# Designing a minibinder for a Pumilio-family repeat protein

The binder covers a largely helical surface, where hydrophobic side chains lie among charged ones, on a Pumilio-family RNA binding repeat protein from Rhabditida.

Target sequence: MESIDESLQLEILREMEGHVLKCVKDQNGNHVVQKVIEKVKPERLQFIINTFTKNGPDTITQLSMHPYGCRVIQRVLEHCSEEQKRPVLEALHANMSTLIVDQYGNYVVQHVIEHGSNQDRDRIVQESTTSYSIDDEGSVCELRRAENVGYS

Starting 65-residue minibinder: PSSSSFSSREELRELLEELRFAIMPYFMGKILDFGDDEEDAEKKKYYVAEYKKLKKIIDKLIELL

All structures and outcomes here are computed, and none has been confirmed by experiment.

The binder's first helix lays Phe21, Met24, Pro25, Met28, Ile31 and Leu32 against the target, while its second reaches the target's Asp5, Leu8, Glu11 and Glu15. Each mutant is made from the baseline, the best design so far, and only a mutant that improves on it is carried forward.

1. With Tyr51Phe, is the binder predicted to become less sticky toward the target? Yes, less sticky. In the second helix, Tyr51 rests against target Glu15 and hydrogen-bonds to it. Phenylalanine lacks the hydroxyl, and the mutant has no reliable placement, which suggests that the bond matters.

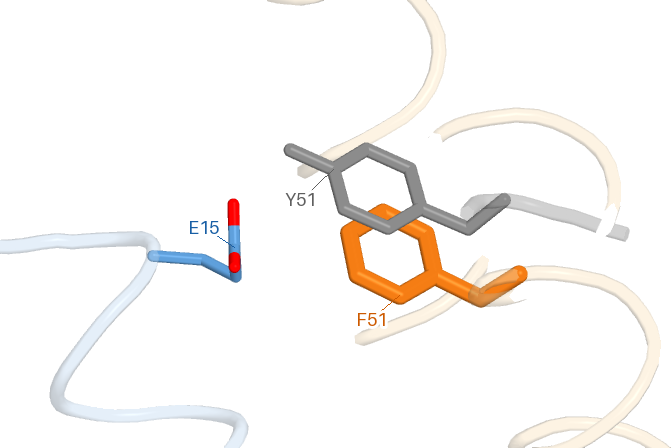
Tyr51Phe beside target Glu15, with the old side chain gray, the new one orange and the target's residues blue. In every panel, a dashed line is a polar contact in that particular model; the text counts only contacts that most of the models share.

2. Is the Lys52Pro mutant expected to be a poorer binder than the baseline? Yes, a poorer one. Lys52 forms a salt bridge with target Glu11, whereas the mutant's position is uncertain. Proline removes the charge and may also distort the second helix, and either could be responsible.

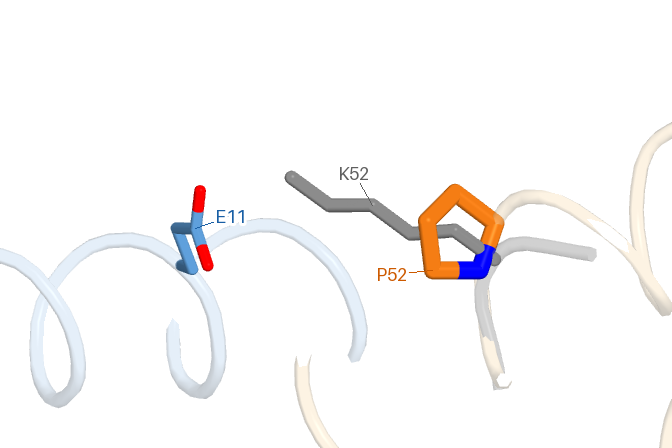
Lys52Pro, laid onto the earlier design's pose, with target Glu11.

3. Does the Ile31Leu change weaken predicted binding? Yes, it does. In the first helix, Ile31 leans on target Ile12, but with leucine no dependable pose emerges. Both are hydrophobic and equal in size, so the position of the branch probably matters.

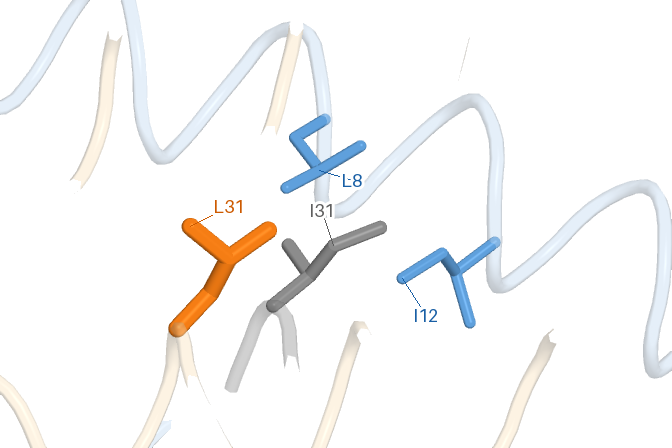
Ile31Leu with target Leu8 and Ile12.

4. With Pro25Val, does the modelled binder become less sticky? No, far stickier, and this becomes the baseline. Proline touches target Gly29; valine covers Asn28 too, and binder Glu18 gains a salt bridge to target Lys22. Valine plausibly fills the space beside the glycine better while restoring a backbone hydrogen bond within the first helix.

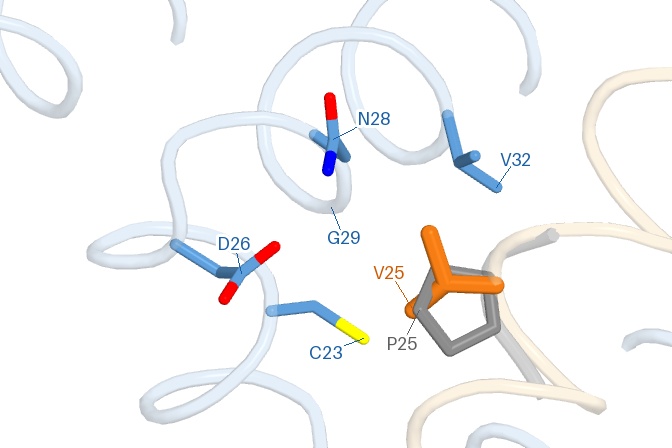
Pro25Val among target Cys23, Asp26, Asn28, Gly29 and Val32.

5. Is Val25Ala a poorer binder than this baseline in the prediction? Yes, poorer. Alanine keeps the contact with target Asn28 but loses Gly29. Glycine has no side chain to meet a partner halfway, so valine's extra reach seems useful.

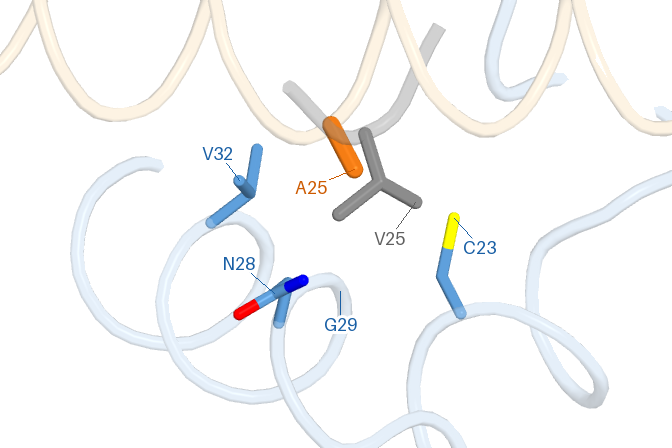
Val25Ala with target Cys23, Asn28, Gly29 and Val32.

6. Might Asp33Lys make computed binding weaker? Yes, weaker. Asp33, at the end of the first helix, pairs with target Lys35, while lysine finds no lasting partner. The pose shifts: binder Arg20 gains a bridge to target Glu15, but binder Leu32 loses its backbone hydrogen bond to target Lys39. Replacing attraction with like charge is the likely cost.

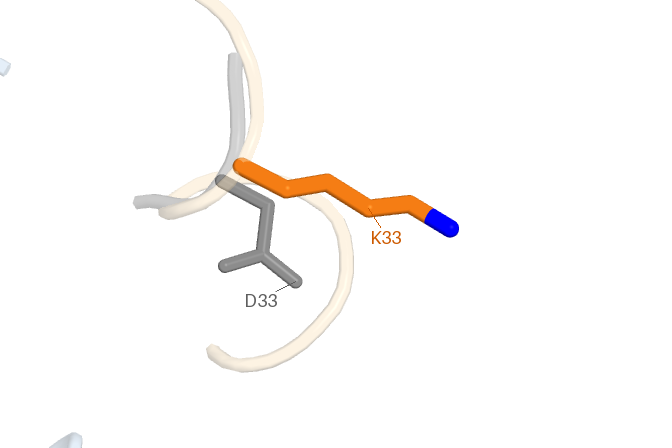
Asp33Lys, with the old binder laid onto the new pose and no target residue near enough to draw.

7. Does Gly35Leu leave the binder less sticky in the model? No, about equally sticky, so glycine stays. This loop position goes from no steady contact to grazing target Leu8. Binder Asp36 gains a bridge to target Lys39 while binder Val48 loses touch with target Leu8, so gains and losses may cancel.

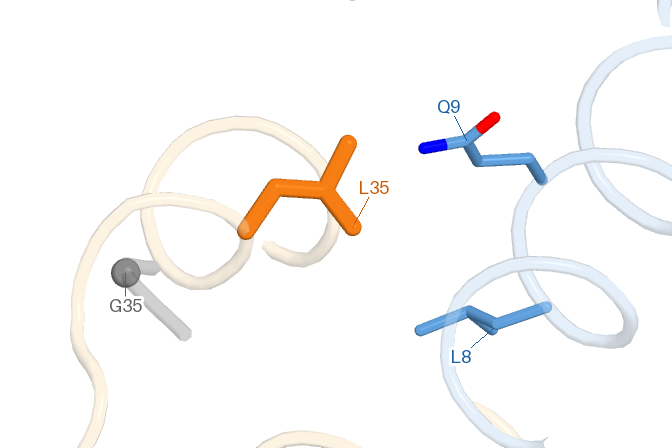
Gly35Leu near target Leu8 and Gln9, with the old binder laid onto the new pose.

8. Is the mutant combining Val25Ser, Lys44Leu and Lys45Val predicted to be a poorer binder? Yes, far poorer. Serine, like alanine, loses target Gly29. In the second helix, Leu44 still touches target Leu8 but cannot bridge to Asp5, and Val45 gives up lysine's contact with target Ile4. The blame cannot be assigned to any one change.

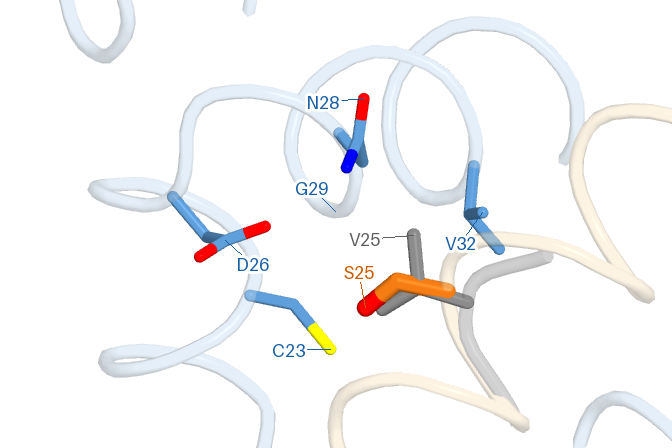
Val25Ser among target Cys23, Asp26, Asn28, Gly29 and Val32.

9. Would Met28Gln weaken modelled binding? Yes, it would. Met28, in the first helix, lies against target Ile12. Glutamine keeps that contact, hydrogen-bonds to the same residue's backbone and adds target Met16 and Val32, though binder Lys44 leaves target Leu8. Burying a polar amide among hydrophobic residues probably costs more than the added contacts repay.

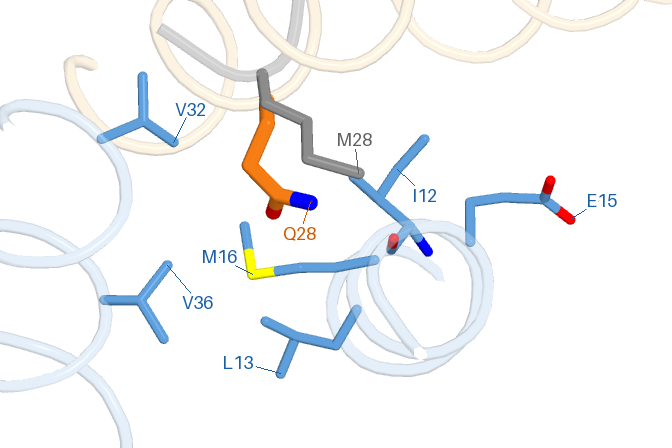
Met28Gln with target residues including Ile12, Met16 and Val32.

10. With Val48Phe, is the binder expected to become less sticky? No, far stickier, and the change joins the baseline. From the second helix, valine reaches only target Leu8, whereas phenylalanine spans Leu8, Glu11, Ile12 and Glu15. The broad ring appears to suit a helical face built from hydrophobic side chains and the carbon stems of glutamates.

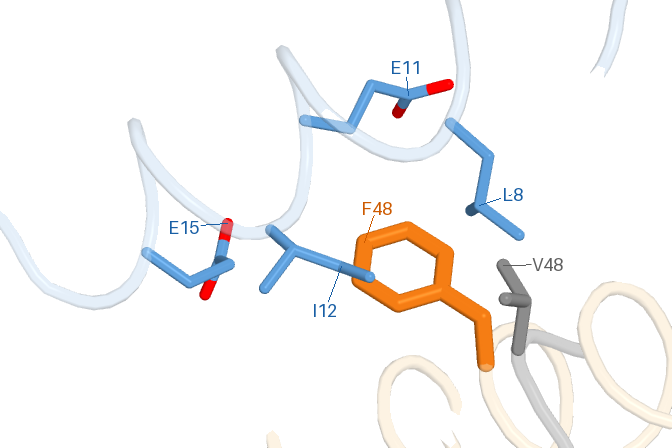
Val48Phe with target Leu8, Glu11, Ile12 and Glu15.

11. Do Glu18Gly, Ile31Leu and Leu32Met together give a poorer predicted binder? Yes, a poorer one. Leu31 and Met32 preserve their predecessors' contacts, but Gly18 loses the bridge to target Lys22 and may loosen the first helix. That is a plausible cause, although Ile31Leu also does harm alone.

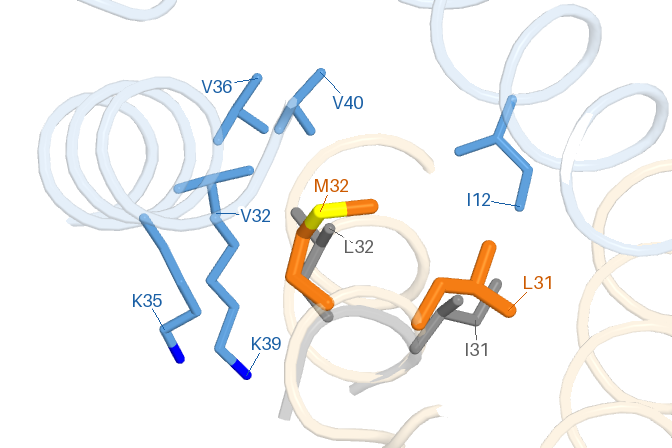
Leu32Met and Ile31Leu with target residues including Ile12, Lys35, Val36 and Lys39.

12. Does Glu18Asp make for weaker computed binding? Not weaker, just about equivalent, so glutamate stays. The shorter aspartate still pairs with target Lys22, suggesting that charge matters more than length here.

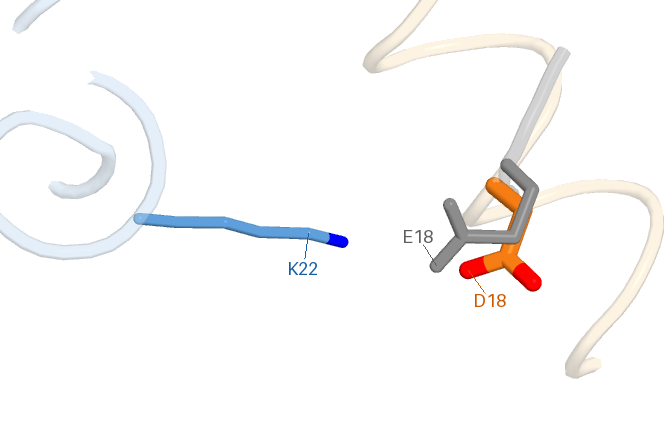
Glu18Asp with target Lys22.

13. With Leu12Ala, does the binder lose predicted stickiness? No, it is much the same, and leucine remains. Neither side chain at this first-helix position makes steady contact with the target, which presumably explains the indifference.

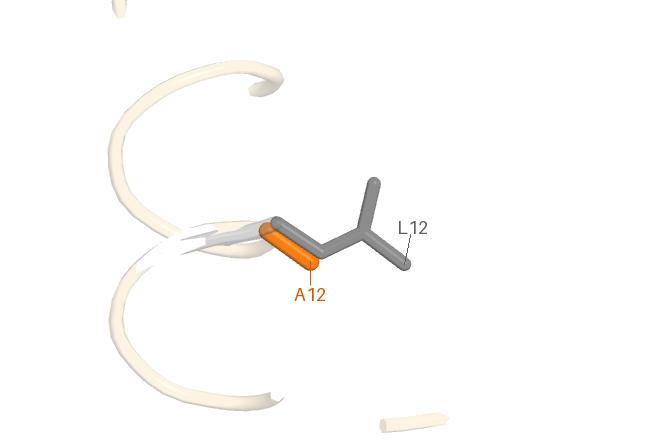
Leu12Ala, with no target residue close enough to show.

14. Is the mutant carrying Met28Ile, Phe34Leu and Lys44Ala modelled as a poorer binder? No, a better one, and all three changes enter the baseline. Ile28 extends from target Ile12 to Met16 and Val32, as glutamine does, but without a polar group. In the loop, Leu34 drops a faint contact with target Lys39. Ala44 exchanges target Asp5 and Leu8 for Ile4. Improved hydrophobic packing may outweigh the lost salt bridge, but none of these changes is tested alone.

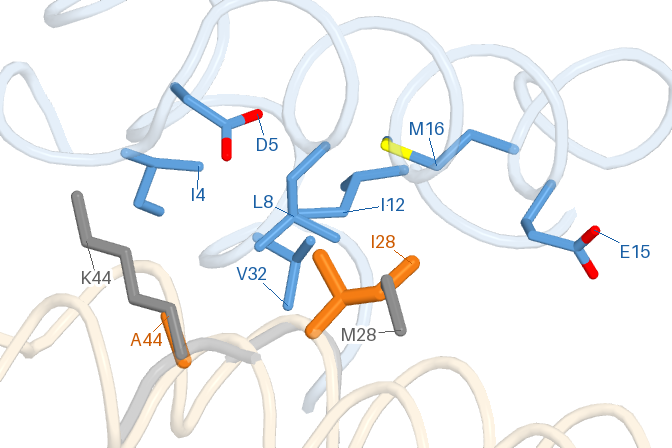
Met28Ile and Lys44Ala with target residues including Ile4, Asp5, Ile12, Met16 and Val32.

15. Might Ala44Phe weaken the expected binding? Yes, it is weaker. Alanine sits against target Ile4, while phenylalanine meets Leu8 and Ile12 instead. The contacts alone do not explain the decline, though the ring may crowd a patch that binder Phe48 already occupies.

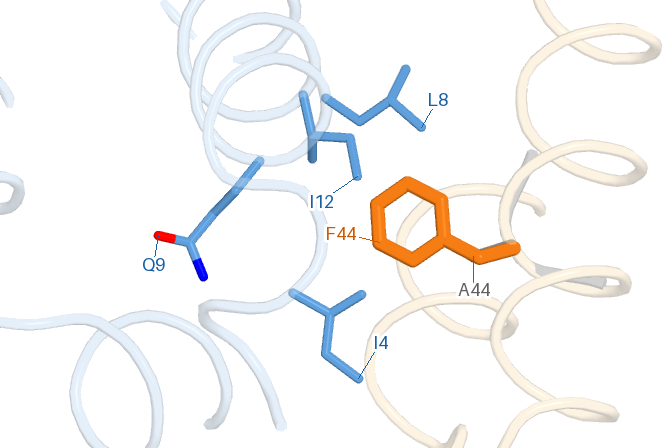
Ala44Phe with target Ile4, Leu8, Gln9 and Ile12.

16. With Phe21Trp, Val25His and Asp36Asn, is the binder predicted to be less sticky? Yes, far less. In the baseline, Phe21 covers target Lys22, Cys23 and Asp26, Val25 covers target Asn28 and Gly29, and the loop's Asp36 lies near like-charged target Glu2. The mutant cannot be placed reliably. Two larger side chains on neighbouring helical turns may overwhelm any relief from removing the charge, but their separate effects are unknown.

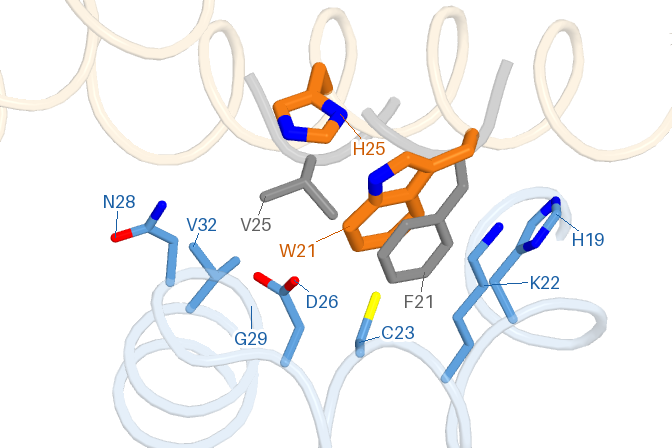
Phe21Trp and Val25His with target residues including Lys22, Cys23, Asp26, Asn28 and Gly29.

17. Is Lys43Arg computed to be a poorer binder than the baseline? No, a roughly equivalent one, so lysine stays. The change preserves the charge at a second-helix position where neither residue steadily engages the target.

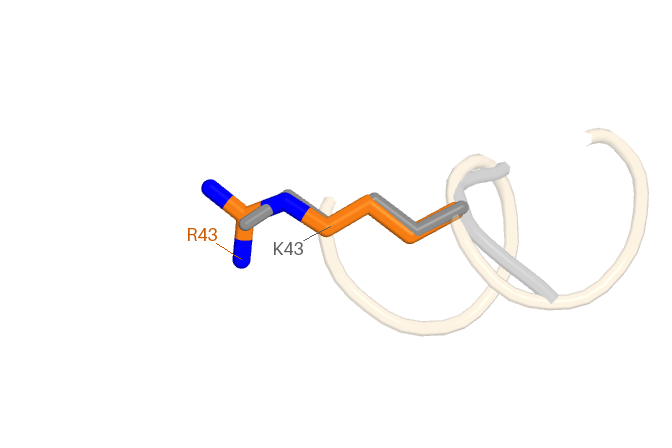
Lys43Arg, with no target residue within drawing range.

The best design is mutant 14, which carries Pro25Val, Met28Ile, Phe34Leu, Lys44Ala and Val48Phe and is predicted to bind far better than the start, with a confidently modelled interface.

Final sequence: PSSSSFSSREELRELLEELRFAIMVYFIGKILDLGDDEEDAEKAKYYFAEYKKLKKIIDKLIELL

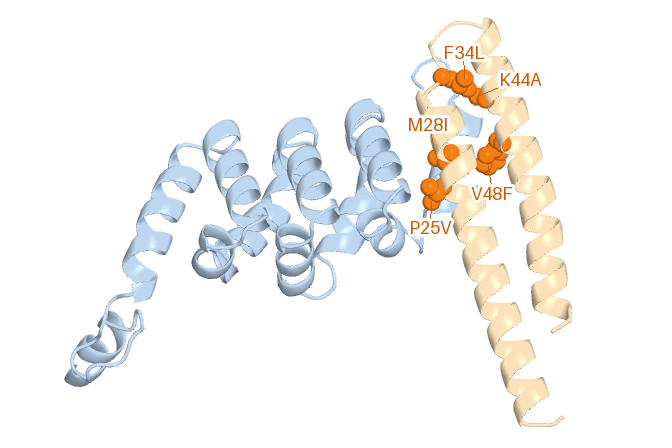
The whole final complex, with the target pale blue, the binder pale orange and side chains that differ from the start as orange spheres.

Against this target, the predictions favor a closely fitted hydrophobic face. The clearest gains come from binder Val25 over target Asn28 and Gly29, and from binder Phe48 along the target helix between Leu8 and Glu15. The binder's Phe21, Ile28, Ile31 and Leu32 extend that face, with a small residue preferred to a ring at 44.

Around it, they favor polar partners: an acid at binder position 18 for target Lys22, Asp33 for target Lys35, and Tyr51 and Lys52 for target Glu15, which both contact in the final design. They argue against proline at helical positions 25 and 52, a side chain smaller than valine at 25, a polar amide at 28, leucine at 31, positive charge at 33 and, less certainly, enlarging 21 and 25 together.